The binder covers a mixed surface on a DUF4115 domain-containing protein from Desulfoluna: a largely hydrophobic patch of strands, bordered by charged side chains, loops and a short helix. The binder is a nanobody, and it reaches this surface with its three CDR loops and part of its framework.

Target sequence, possibly one domain of the protein: MTPPETNVSQQAEPPSEARIIPEKKVKEKRRPEKTREGLLLEILSAGKGQVKVSADGSLPKPYAMKQGERISIRAVESFNILLEDKCAVALFYNGRPVEIPGPCGRPVNLWIP

Starting nanobody: QVQLVESGGGLVQAGGSLRLSCAASGFPLSILVVYWYRQAPGKEREWVAAILGRSDVTEYADSVKGRFTISRDNAKNTVYLQMNSLKPEDTAVYYCYVDRDKSYWGQGTQVTVSA

Here is the predicted structure of the unmutated complex.
């Protein structure tokens, strides 16, 4: 009954859940601090491009980025990120790199819970 | 066919230097973000440095800023980690990592820094 998820080239796709690049044994012992006093997303760009970011379900804000530009965005609960090319940026969530699904050169929609 | 191979590890005295290499086969590193990670015995694997594709844009973990330098030689399809002013706390297996269509890790190279 449930149709297979088909991520064809077309309409807005549901966001992919981002992963923090895994560390051995970290998952079992690494519970986030209960206080969650703030989430920090850092985006570092290799070149010109646009990134859109929604913090805590807000309206997505576009950022026009240049080579070497770093932006920092704070949230309490989550980020949703639209990337034009995952290989043109590096993402850091609370200081740790974020794994971005999919191939280079394609747009990606990410959710970081 | 897709492979990352680290080399250049070894035993070095505190204060010394080493240069690690990560050579790729089966895909170009020039367009990818390449990361160095390390794992000391009994500890979590931790991120050390990154270099973005198509550029020389770099970023470092706070613990290594000013001492380590990541660089890339696209002609050799190789990324380097120059490690200066080494400390015993830098002792670990060092891994290179790329996030391409999936996660690719090298086998690791041991760095041991004696007091």

Numbering is sequential along each chain, without an antibody scheme. All structures and binding outcomes here are computational estimates, and none has been measured. Each step makes one substitution in the template, meaning the best design so far, and is judged against it.

## Step 1: Y to L at position 35

Binder Y35, in CDR1, rests against target P97. What happens to predicted binding with leucine here is that it drops sharply. The variant cannot be placed on the target with confidence, so its contacts are unknown. Leucine may be too small to replace the aromatic ring. Y35 stays.

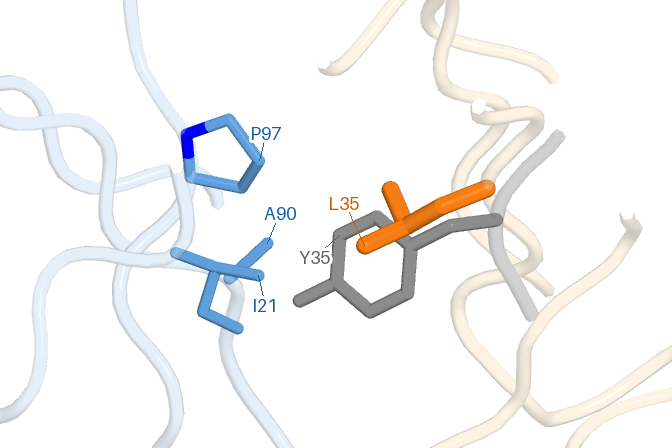
Y to L at position 35, with the old side chain gray, the new one orange, and target I21, A90 and P97 blue. Here and below, any dashes link polar atoms that lie close in one sampled model; the description keeps to bonds found in a majority of the models.

## Step 2: Y to G at position 97

Binder Y97, in CDR3, lies against target I21. What is modeled in this case is a change to glycine, and it appears to impair binding severely. No reliable pose emerges. Removing the ring may leave a gap or loosen the base of the loop. The template keeps Y97.

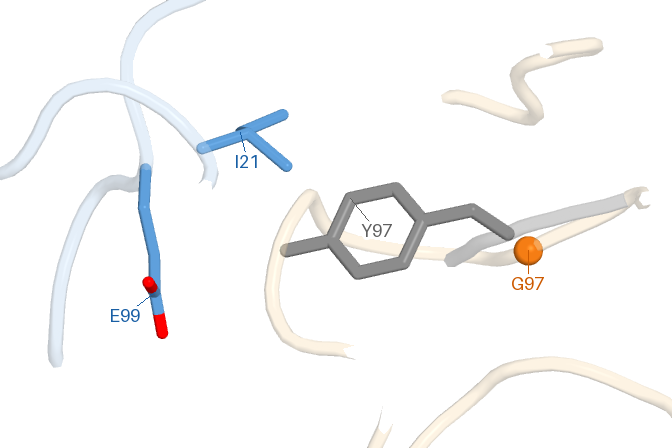
Y to G at position 97, laid onto the earlier pose, with target I21 and E99.

## Step 3: R to T at position 54

Binder R54, in CDR2, forms a salt bridge with target D85. If threonine replaces it, binding is predicted to be much poorer. T54 makes no consistent contact, and binder W105 loses target I21. A short, neutral side chain presumably cannot replace the charge pair, so R54 remains.

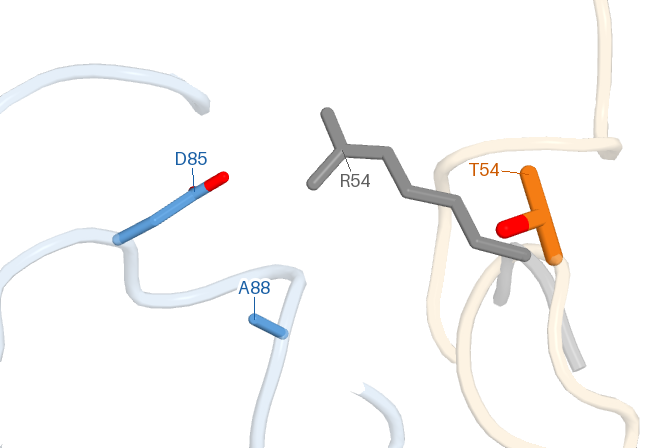
R to T at position 54, with target D85 and A88.

## Step 4: Y to W at position 35

Tryptophan replaces the binder tyrosine that meets target P97. Predicted binding stays about level. W35 touches target A90 and F92 as well as P97, but the wider contact brings no clear gain. Together with the leucine result, this suggests that the position needs an aromatic ring. The template is unchanged.

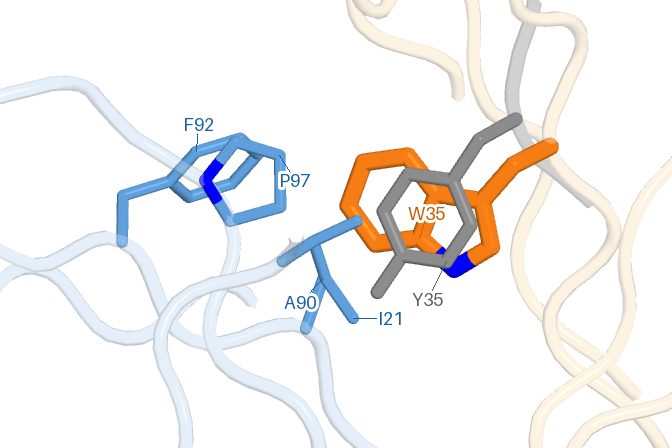
Y to W at position 35, with target I21, A90, F92 and P97.

## Step 5: G to F at position 53

Binder G53, in CDR2, only grazes target A46 and C87. Phenylalanine is modeled here, and it appears to weaken binding greatly. There is no trustworthy pose to inspect, but the loop may lack room for a ring or need backbone angles that favor glycine. G53 stays.

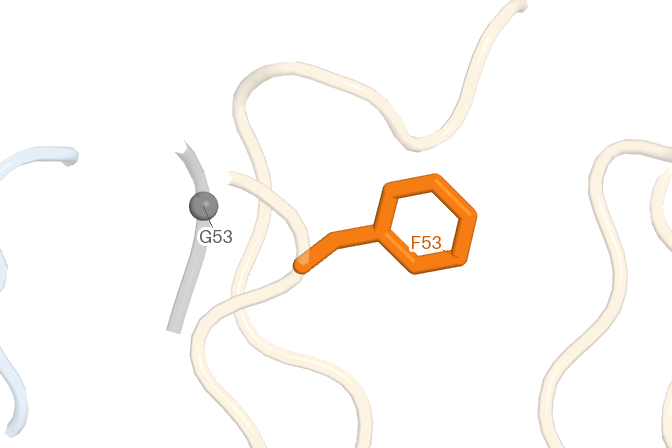
G to F at position 53, with no target residue near enough to draw.

## Step 6: S to K at position 103

Binder S103, in CDR3, hydrogen-bonds to target E99. If it becomes lysine, binding is expected to be poorer. K103 lies against target E99 and forms a salt bridge with it, but the pose shifts. Binder D99 loses its hydrogen bond to the target I100 backbone, and binder W105 leaves target I21. These losses seem to outweigh the new charge pair, and S103 is retained.

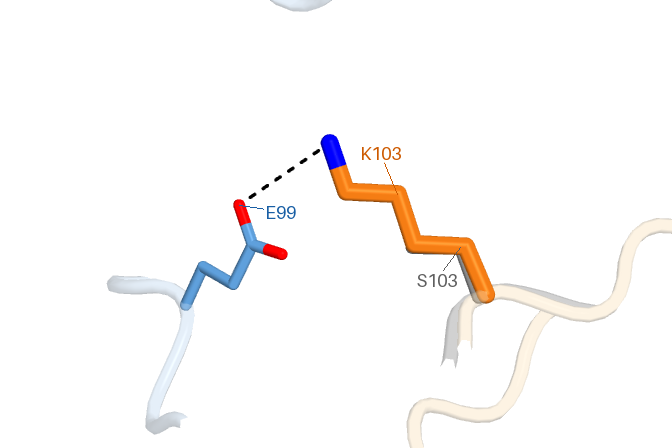
S to K at position 103 beside target E99, with the old binder laid onto the new pose.

## Step 7: D to E at position 99

Binder D99, in CDR3, forms a salt bridge with target K86 and a hydrogen bond to the target I100 backbone. It also sits near the like charge of target E99. What happens with glutamate is that predicted binding goes down.

The new residue touches target I100 and P101 and makes a backbone hydrogen bond with K86. Both original bonds are gone, as is the one from binder S103 to target E99, while the like charges remain close. The extra methylene probably puts the carboxylate out of position. The substitution is dropped.

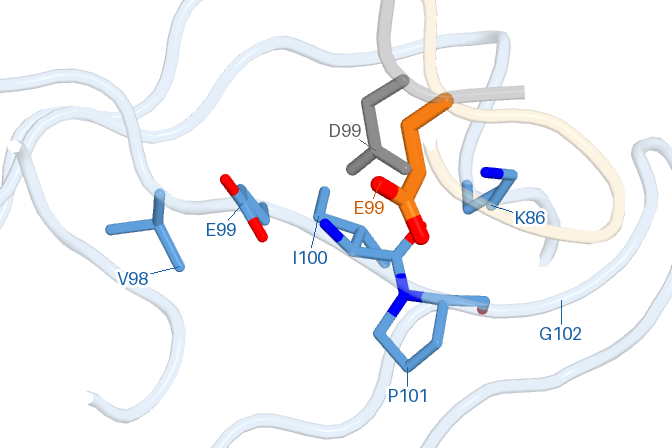
D to E at binder position 99, with target K86, E99, I100 and P101.

## Step 8: R to K at position 100

Binder R100, in CDR3, makes a backbone hydrogen bond with target K86. The modeled change to lysine appears to leave binding essentially unaffected. The bond persists, plausibly because a main-chain contact depends little on which long, basic side chain is attached. R100 stays.

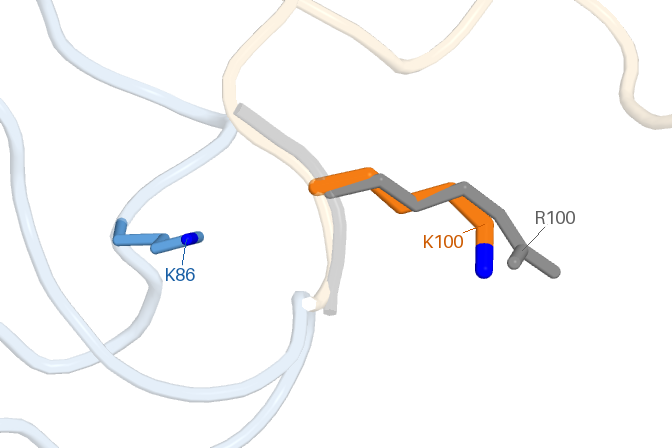
R to K at position 100, with target K86.

## Step 9: D to N at position 99

Binder D99 still pairs with target K86 and bonds to the I100 backbone, close to target E99. If asparagine takes its place, binding is predicted to be better. N99 gives up the salt bridge but keeps the bond to I100, and binder Y37 gains contact with target P22. A neutral amide of similar size may preserve the geometry while easing repulsion. This variant becomes the template.

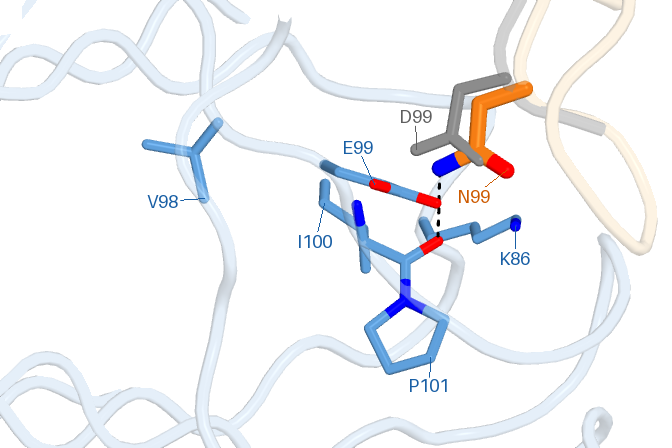
D to N at binder position 99, with target K86, E99 and I100.

## Step 10: L to P at position 32

Binder L32, in CDR1, lightly brushes target C87 and C104. With proline here, predicted binding goes up. P32 itself only skims C87, but its neighbor, binder I31, now settles against target C104. Proline restricts the backbone, so it may help by shaping the loop. The template now carries P32 along with N99.

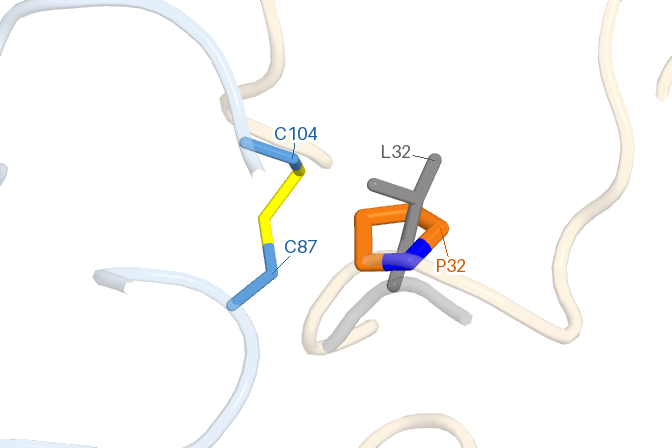
L to P at position 32, with target C87 and C104.

## Step 11: S to R at position 103

Binder S103 retains its hydrogen bond to target E99. What is modeled this time is arginine, and binding appears little changed. The pose shifts, leaving R103 in marginal contact with target P15 and E99, while binder Y97 now touches and hydrogen-bonds to E99. That may supply compensation that the lysine variant lacks, although the templates also differ. S103 stays.

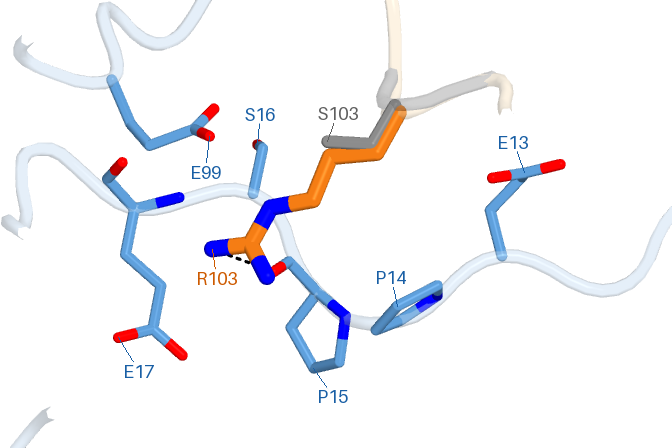
S to R at position 103 near target P15 and E99, with the old binder laid onto the new pose.

## Step 12: G to A at position 53

Binder G53 has only faint contact with target A46 and C87. If alanine is substituted, binding is expected to be weaker. A53 makes the same faint contacts, but binder V33 loses its contact with target A90. As with phenylalanine, a side chain here may disturb how the loops sit. The template keeps glycine.

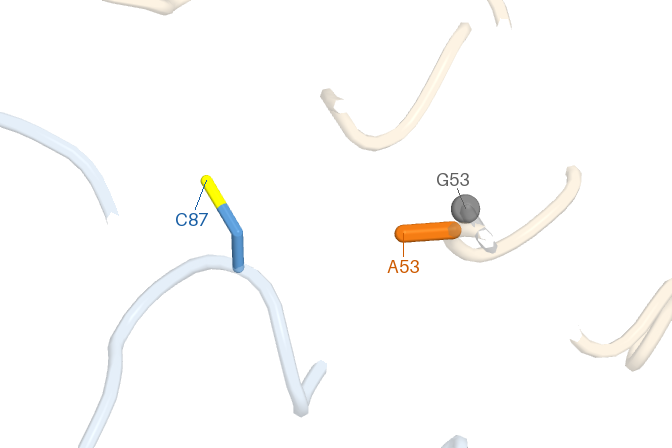
G to A at position 53 near target C87, with the old binder laid onto the new pose.

## Step 13: R to K at position 100

Binder R100 has the same backbone bond to target K86 in the template containing P32 and N99. With lysine, predicted binding again stays put. The bond survives, and binder R45 picks up a contact with target E23 without evident benefit. Either basic side chain seems adequate, and R100 is retained.

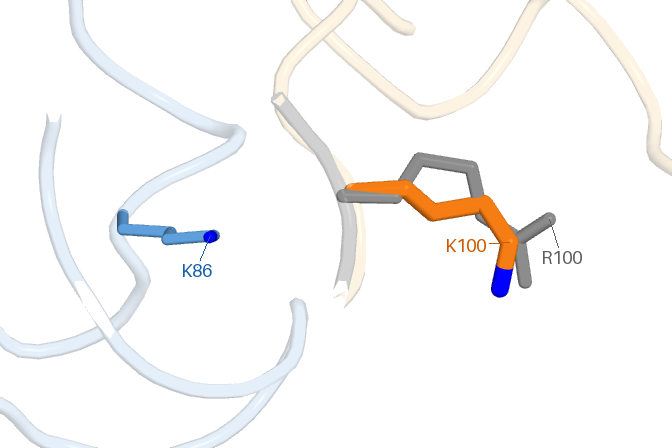
R to K at position 100 in the current template, with target K86.

## Step 14: N to D at position 99

In the current template, binder N99 hydrogen-bonds to both target K86 and the I100 backbone. A return to aspartate is modeled, and it appears to leave binding about the same. D99 keeps the I100 bond and regains the K86 salt bridge, but lies against the negative target E99. Attraction and repulsion may roughly cancel. The advantage of asparagine in step 9 thus seems to depend on context, for reasons the contacts do not settle. N99 stays.

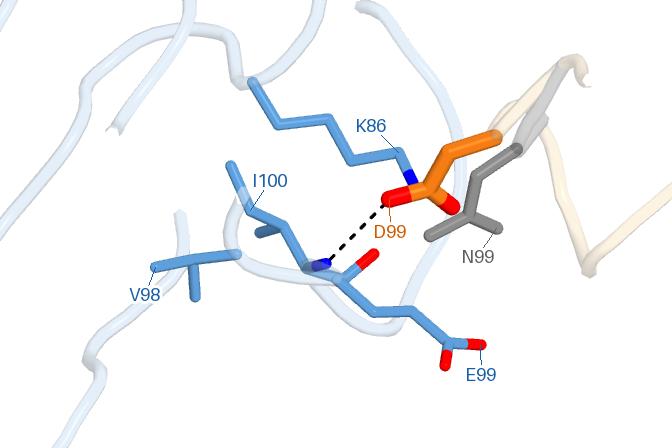
N to D at binder position 99, with target K86, V98, E99 and I100.

## Step 15: V to S at position 57

Binder V57, in CDR2, sits against target L44 and G68. If it becomes serine, binding is predicted to be far poorer. S57 still reaches L44 but loses G68. A small hydroxyl side chain probably covers this nonpolar patch less well than branched valine does. V57 remains.

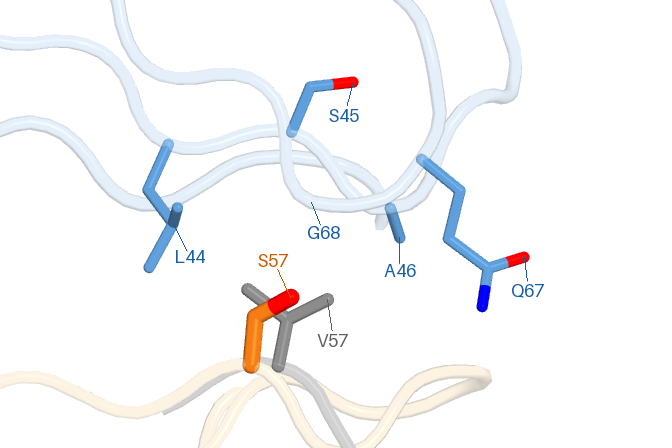
V to S at position 57, with target L44, S45, A46, Q67 and G68.

## Step 16: N to I at position 99

Isoleucine replaces the binder asparagine that bonds to target K86 and the I100 backbone. What happens to predicted binding is that it falls steeply. I99 simply leans on target E99. Both hydrogen bonds disappear, along with the backbone bond between binder R100 and target K86. The likely cause is that a hydrocarbon side chain cannot satisfy these polar partners. The template keeps N99.

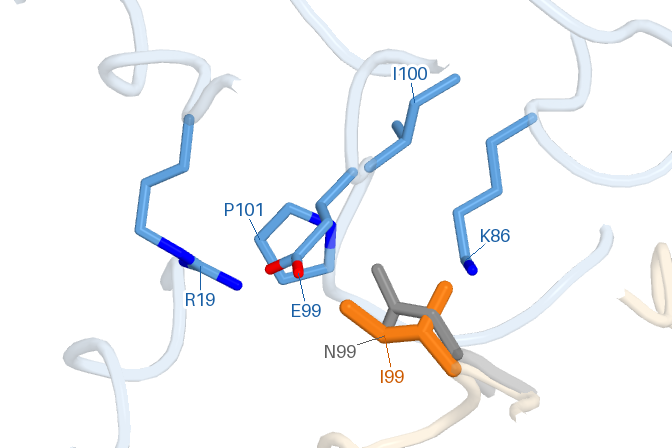
N to I at binder position 99 near target K86, E99 and I100, with the old binder laid onto the new pose.

## The resulting design

The best design is the template from step 10, which combines D to N at position 99 with L to P at position 32. It is predicted to bind far better than the starting nanobody, and its interface is modeled with confidence.

Final nanobody: QVQLVESGGGLVQAGGSLRLSCAASGFPLSIPVVYWYRQAPGKEREWVAAILGRSDVTEYADSVKGRFTISRDNAKNTVYLQMNSLKPEDTAVYYCYVNRDKSYWGQGTQVTVSA

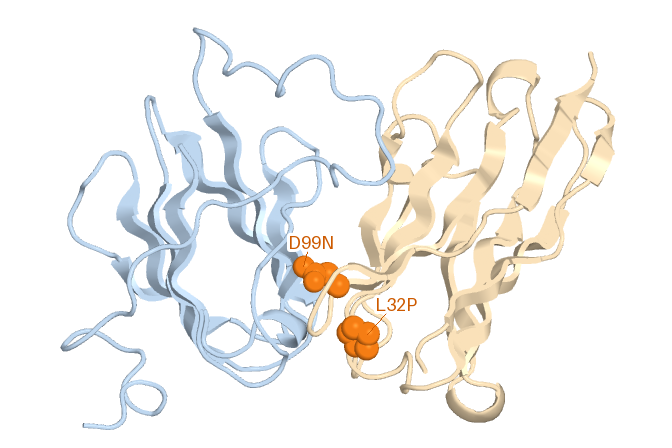
The whole final complex, with the target pale blue, the binder pale orange, and the substituted side chains P32 and N99 as orange spheres.

## What this target wants

The predictions favor nonpolar coverage of the target's strands. Binder L52 spans target L44, S45, A46, V89 and A90, while binder V57 covers L44 and G68. Binder W47 meets target F92 and P97, and an aromatic residue at binder position 35, tyrosine or tryptophan, also rests on P97. Around this patch, binder R54 pairs with target D85, and binder E59 with target R70. The roles of W47, L52 and E59 are inferred from modeled contacts alone.

In CDR3, the predictions favor a short polar residue at position 99 that can hydrogen-bond to the target I100 backbone. Asparagine serves, and aspartate is comparable once P32 is present. Binder position 100 accepts arginine or lysine, and serine suffices at 103. Binder P32, G53 and Y97 are favored despite little direct contact in the final model, perhaps because they support loop shape.

The predictions argue against losing the rings at binder positions 35 and 97, adding a side chain at 53, putting small polar residues at 54 or 57, and making 99 longer or hydrophobic. They also disfavor lysine at 103, where a new salt bridge comes with a shifted pose and the loss of existing contacts.